# A minibinder against a pyridoxamine 5'-phosphate oxidase family protein

A tyrosine on a target loop, flanked by an arginine and a histidine, marks the site studied here. The target is a pyridoxamine 5'-phosphate oxidase family protein from Acidimicrobiia, possibly a single domain of it, and the binder had 65 residues. All structures and binding effects here were predicted, and none is an experimental finding.

Target: MGTVAGDTVPWADFEHADPTLARLVQERLESHRHAVLATLRTDGSPRLSGMEAPIRSGQLWLAMTPGSLKAEDLGRDPRYSLHSAPDSEDLSEGDARIDGVVLAADPGQQAEFVAGHRYHVEDPSIMELYLALIKGVVLVRVLEDSLLIESWTPSRGRSTQRRQ

Starting binder: GDEESKKEIARLVKKNFGTGERAKKLYRAFVKYLKEEGFMNKLNEDELEWLLIDFSFDLEESEYN

Co-folded model of the target and the binder:
Amino acid sequence: MGTVAGDTVPWADFEHADPTLARLVQERLESHRHAVLATLRTDGSPRLSGMEAPIRSGQLWLAMTPGSLKAEDLGRDPRYSLHSAPDSEDLSEGDARIDGVVLAADPGQQAEFVAGHRYHVEDPSIMELYLALIKGVVLVRVLEDSLLIESWTPSRGRSTQRRQ
Amino acid sequence: GDEESKKEIARLVKKNFGTGERAKKLYRAFVKYLKEEGFMNKLNEDELEWLLIDFSFDLEESEYN
């Protein structure tokens, strides 16, 4: 079963649809330099990798070492899951997860990303770049002594569940 | 040349990962990677450091047994 392109959106569309949730999710993703990326090995087993995943120019970017195992995984199967660095025990800031599929960045997008990167990069070939399209988003945090689970998909919008 | 680049790489590995056995394995793997990809002697310090850190997440734990 293939990926359905109409069920995924770029970061900008998520942010436009739900700017409050997008801000909270972005704060979780940026709480540490690296988030955790899940990709699929050839045999379908999961691979976890540290991942710098900046949000800029309306895109969620995944930048990785050329020829890396995670990049080879994504070339074979573009599905990913990205989880913020786990929060503290009390979940007061929360945990965020994004699921979706990647697209390889085109040369113009790559040049734009490199020009704005926090490191001084002159040679864009040192990065294999992907745009992370979003199928779904989840934010989990403790608020007012309850576990608050918020999810978002392009077709449904935000859904909120509280657990005591 | 290569010797100057290797000294810079060793410094970056020590700075970010220390001097233990994992750091030594990382150094050797990263130097090999840079030569194989044609990056040796061609990257500035920021590029090397970014690439080193991201490369470090790509070392497969199962390969270390």

The binder's third helix lay between the target's Tyr119 loop and its Thr65 strand. Each step edited the best design so far and was compared with it; edits were carried forward only where stated.

## Around target Ile126 and the binder's fourth helix

The first step made Phe39→Leu, Leu43→Phe and Glu47→Tyr. All three original residues touched target Ile126; Phe39 also met target Ser125, while Glu47 lay against target Val121 and hydrogen-bonded to the backbone of Glu122 and Asp123. Under these edits, predicted binding was worse. No reliable pose emerged, leaving the cause open.

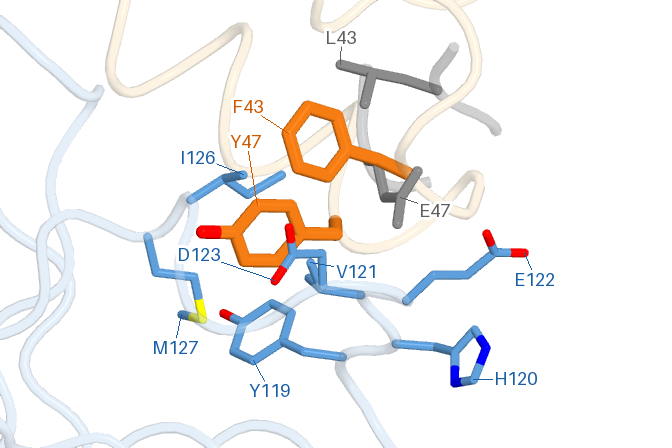
Glu47→Tyr and Leu43→Phe near target Val121 and Ile126, with old side chains gray, new ones orange and target residues blue. Here and below, any dashes link polar atoms that lie close in one sampled model; the discussion ignores those that don't recur across predictions.

Next came Leu43→Asp and Phe55→Met, where the leucine touched target Ile126 and the phenylalanine's backbone bonded to target Thr65. The modelled hold loosened. Asp43 made no lasting contact and Met55 only grazed Thr65. A carboxylate is probably a poor neighbor for isoleucine.

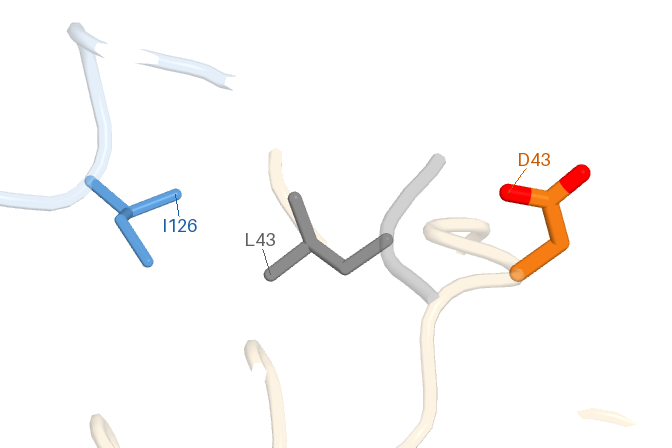
Leu43→Asp beside target Ile126.

Asn44→Glu, replacing a hydrogen-bond partner of target His120's backbone, came with Phe55→Tyr beside target Thr65. The variant showed a loss in predicted affinity. Tyr55 kept the backbone bond, but Glu44 fell out of contact and binder Asp46 also left His120, suggesting that this loop had come loose.

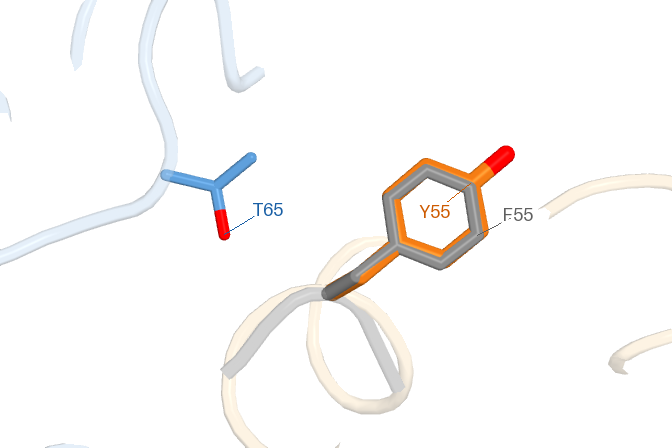
Phe55→Tyr beside target Thr65.

Glu47→Gln removed the charge facing the backbone of target Glu122 and Asp123, while Glu60→Leu changed a residue with no regular partner. Computed binding was worse. The complex could not be placed with confidence, though carboxylates generally accept backbone hydrogen bonds more strongly than amides do.

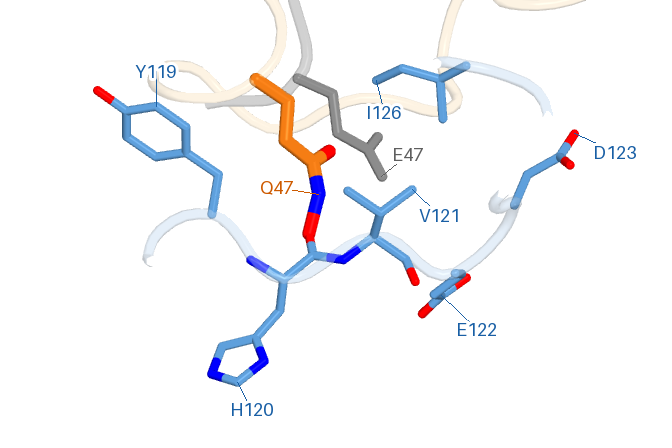
Glu47→Gln beside target Val121, Glu122 and Asp123.

Glu60→Asn and Glu63→Lys altered fourth-helix residues that had no consistent target contact. The predicted hold tightened, and both edits were kept. Neither new residue found a steady partner, so contacts did not explain the gain; reduced negative charge may have contributed.

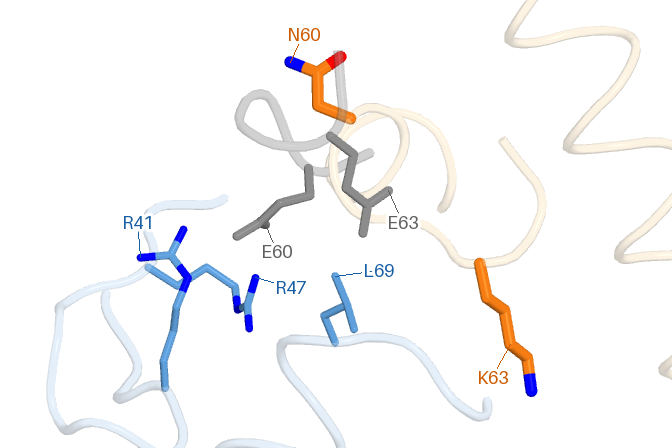
Glu60→Asn and Glu63→Lys with target Arg41, Arg47 and Leu69.

Leu43→Met and Phe55→Trp revisited the contacts with target Ile126 and Thr65, respectively. The variant suffered a large loss in predicted affinity. Without a dependable pose, neither edit could be singled out.

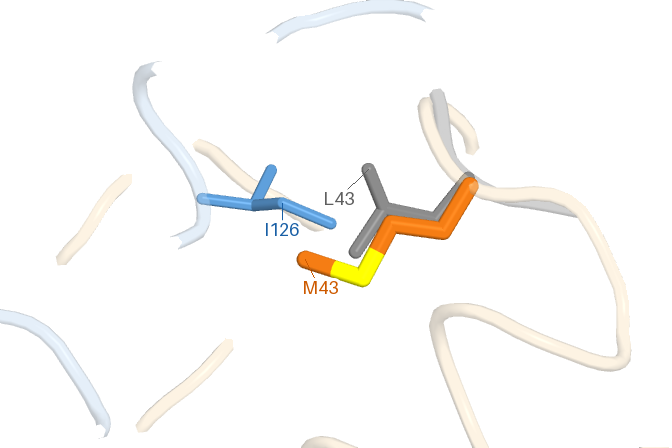
Leu43→Met beside target Ile126.

The following step combined Ile53→Pro, Asp58→Asn and Glu61→Arg. Ile53 had brushed target Arg33 and His34, Asp58 had met target Ser68 and bonded to Leu69's backbone, and Glu61 had formed salt bridges with target Arg41 and Arg47. Modelled binding was far worse. No trustworthy pose remained; proline may have disrupted the helix, and the new arginine may have repelled the target's.

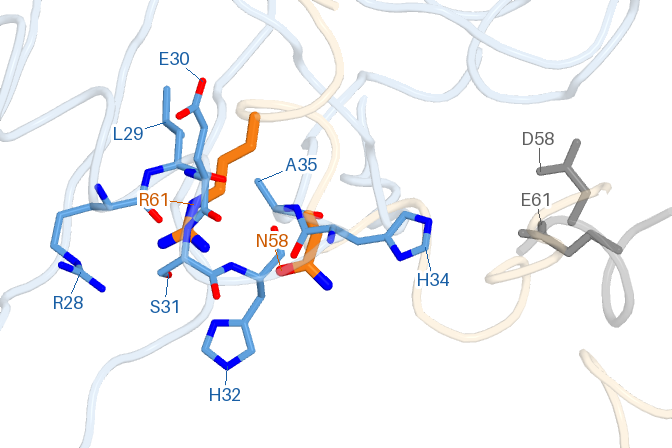
Asp58→Asn and Glu61→Arg, overlaid on the earlier design's pose, with target Arg28, His32 and His34.

## Target Pro66 and the Tyr119 loop

Glu37→Met changed a residue without a steady contact, and Phe39→Trp enlarged one resting on target Ile126. The computed hold became tighter, and both were carried forward. Trp39 spanned target Pro66, Ser125 and Ile126, while Met37 skimmed Pro66. Broader nonpolar coverage was the likely benefit, although the edits were not separated.

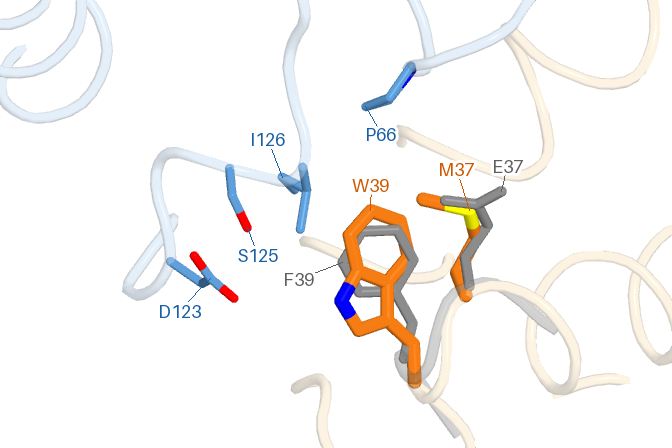
Phe39→Trp and Glu37→Met near target Pro66, Ser125 and Ile126.

Asn16→His and Asn41→Gly both replaced residues that stayed clear of the target. Predicted affinity was essentially unchanged. The new residues also stayed clear, which probably explained the tolerance.

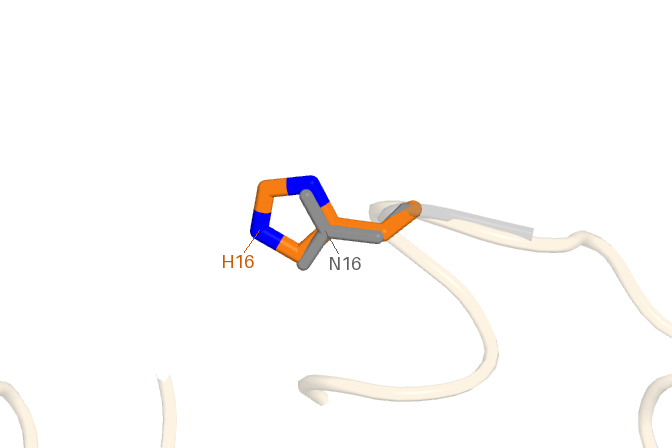
Asn16→His, with no target residue near enough to draw.

Glu47→Gln returned, again at the backbone of target Glu122 and Asp123, now with Phe55→Gln at a position barely reaching target Thr65. Under this pair, predicted binding was far worse. Gln55 settled against Thr65, but Gln47 retained only target Ile126, and binder Asn44 and Asp46 lost their bonds to target His120. The glutamate may have anchored that whole loop.

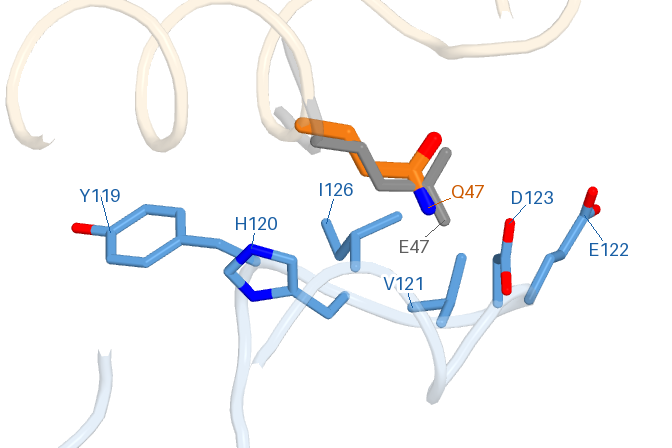
Glu47→Gln beside target residues Tyr119 to Asp123 and Ile126.

## The central pocket and the rim at target Gly50

Trp50→Tyr came with Phe57→Tyr. The tryptophan had bonded to target Glu52 and nestled among Ala63, Met64, Thr65, Tyr119, Ile126 and Met127; the phenylalanine lay on target His34 and Gly50. The modelled hold was looser. Tyr50 bonded to Met64's backbone but left Glu52, Ala63, Thr65 and Ile126, while Tyr57 traded His34 for target Ser49. The smaller ring at position 50 probably underfilled the pocket.

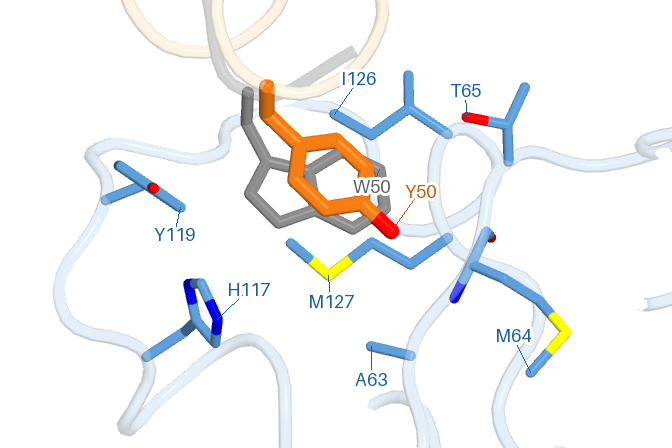
Trp50→Tyr among target Ala63, Met64, Tyr119, Ile126 and Met127.

Asp46→Tyr replaced a residue touching target Tyr119 and bonding to His120's backbone; Leu51→Val shortened one touching target Thr65 and Ile126. The variant showed no real change in computed affinity. Val51 kept its partners, and Tyr46 lay against target His120 and Val121, perhaps making up for the lost bond.

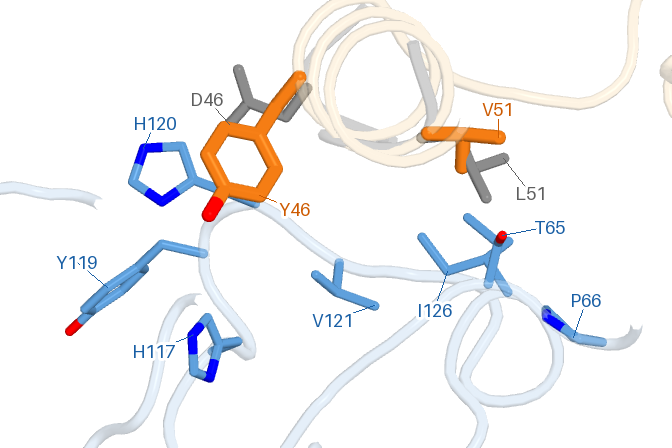
Asp46→Tyr and Leu51→Val near target Thr65, His120, Val121 and Ile126.

Asn41→Gly, Phe57→Gln and Leu59→Asp followed. Of the old residues, only Phe57 had regular partners, target His34 and Gly50. Predicted binding was better, and all three were retained. Gln57 kept those partners and added a backbone-to-backbone bond with Gly50, Asp59 grazed target Leu69, and binder Asp58 gained a salt bridge and a backbone bond with target Lys70. These polar links may have outweighed the contacts that binder Trp50 and Asp54 lost, chiefly with target Thr65.

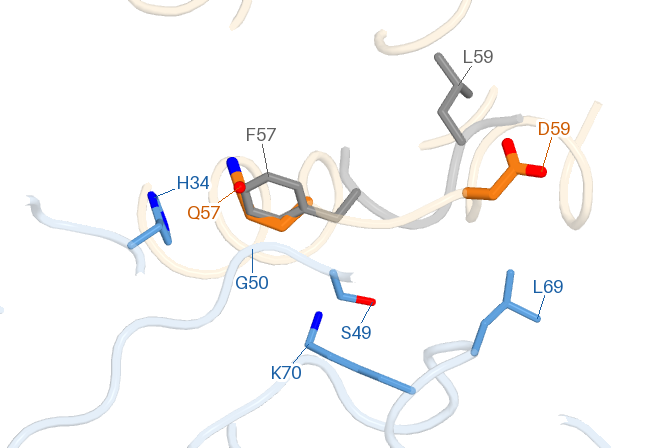
Phe57→Gln and Leu59→Asp near target His34, Gly50, Leu69 and Lys70.

Leu51→Gln put an amide where leucine met target Thr65 and Ile126, and Gln57→Ser shortened the residue against target His34 and Gly50. The computed hold became much looser. The binder shifted, with Gln51 bonding to Ile126's backbone and Ser57 to Gly50's backbone and target Lys70. These bonds apparently could not replace the lost packing.

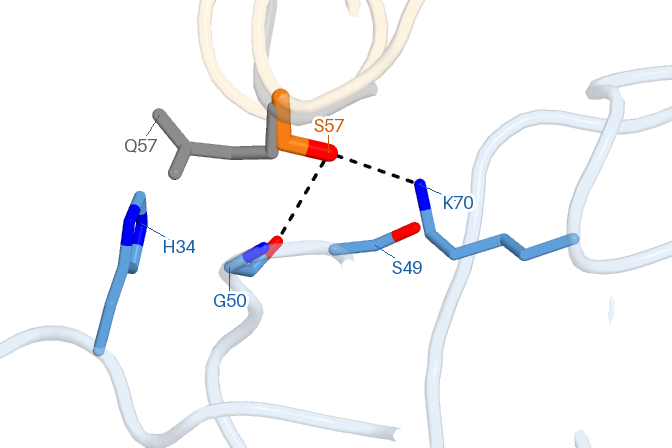
Gln57→Ser near target His34, Gly50 and Lys70.

## Target Leu69, Lys70 and their surroundings

Leu43→Met, at target Ile126, was paired with Asp59→Glu, at a light contact with target Leu69. The variant lost predicted affinity. Met43 still touched Ile126 and Glu59 formed salt bridges with target Arg41 and Arg47, but binder Leu51 slipped off Ile126. Exposed salt bridges may have been worth less than that packing.

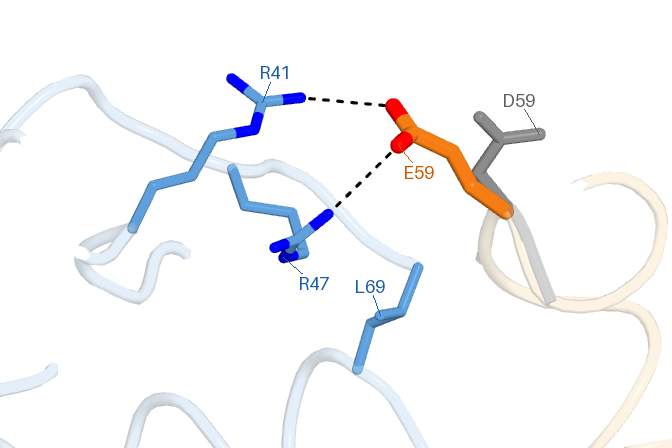
Asp59→Glu near target Arg41, Arg47 and Leu69.

Asp46→Ser, Asp59→Ala and Asn60→His came together. Asp46 had bonded to target His120's backbone, Asp59 had grazed target Leu69, and Asn60 had by now come to touch target Ser68 and bond to Leu69's backbone. Modelled binding was worse. Ser46 kept its packing without the bond, Ala59 and His60 lost contact, and binder Gln57 and Asp58 gave up their bonds to the target backbone. This thinner network probably mattered more than binder Glu61's regained salt bridges.

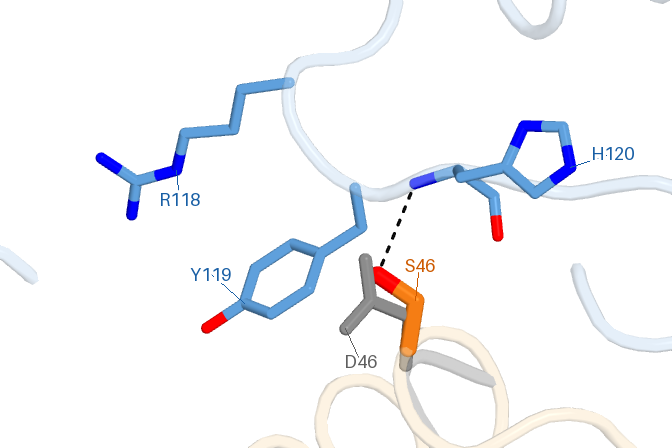
Asp46→Ser beside target Arg118, Tyr119 and His120.

Ile53→Glu, Asp54→Phe and Asp59→Glu were then combined. Ile53 had rested on target Arg33 and Asp59 had brushed target Leu69; Asp54 had touched target Met64, bonded to Thr65's side chain and backbone, and paired with Lys70. The predicted hold was far looser. Glu53 engaged Arg33 and target Tyr119 but approached the like charge of target Glu52, Glu59 still brushed Leu69, and Phe54 met only Glu52. Losing the aspartate's polar network was a likely cause, though it was not isolated.

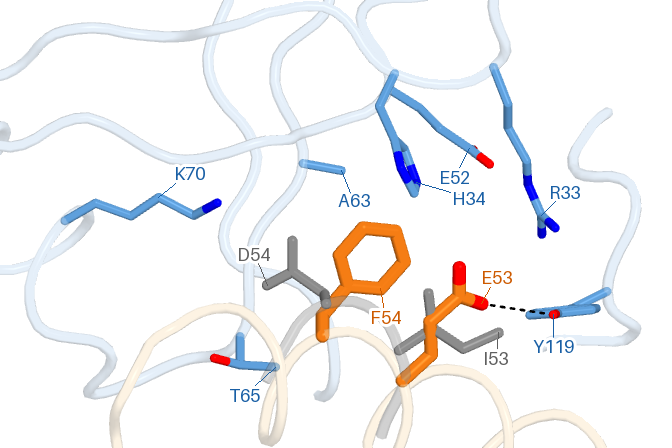
Asp54→Phe and Ile53→Glu among target Arg33, Glu52, Thr65 and Lys70.

## The whole interface

The best design overall carried Glu37→Met, Phe39→Trp, Asn41→Gly, Phe57→Gln, Leu59→Asp, Glu60→Asn and Glu63→Lys. It was predicted to bind far better than the start, with a confidently modelled interface in which binder Lys63 now paired with target Glu72.

Final binder: GDEESKKEIARLVKKNFGTGERAKKLYRAFVKYLKEMGWMGKLNEDELEWLLIDFSQDDNESKYN

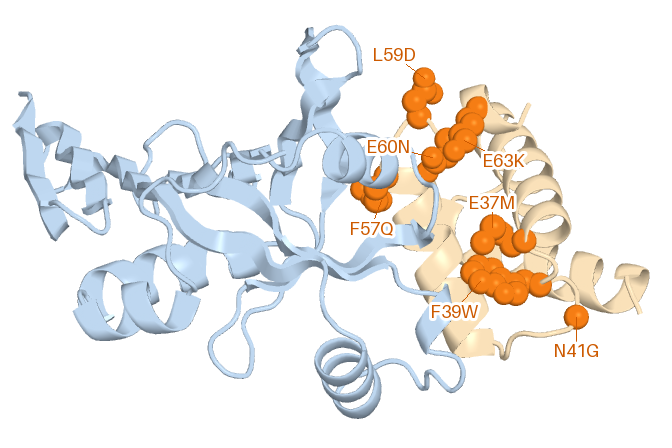
The final complex, target pale blue and binder pale orange, with side chains that differ from the start as orange spheres.

Because edits always came in groups, single-position preferences remain inferences. The predictions favor a nonpolar core: binder Trp50 filling the pocket beside target Tyr119, with Trp39, Leu43 and leucine or valine at 51 around target Ile126. Around it they favor well-placed polar groups: binder Asn44 and Glu47 at the target's His120 to Asp123 backbone, Asp54 at target Thr65 and Lys70, and Gln57, Asp58 and Asn60 along target Gly50, Lys70 and Leu69.

They disfavor a smaller ring at binder position 50, polar replacements at 43 or 51, loss of the carboxylate at 47 or 54, proline in the third helix, and salt bridges gained at the expense of packing or backbone bonds.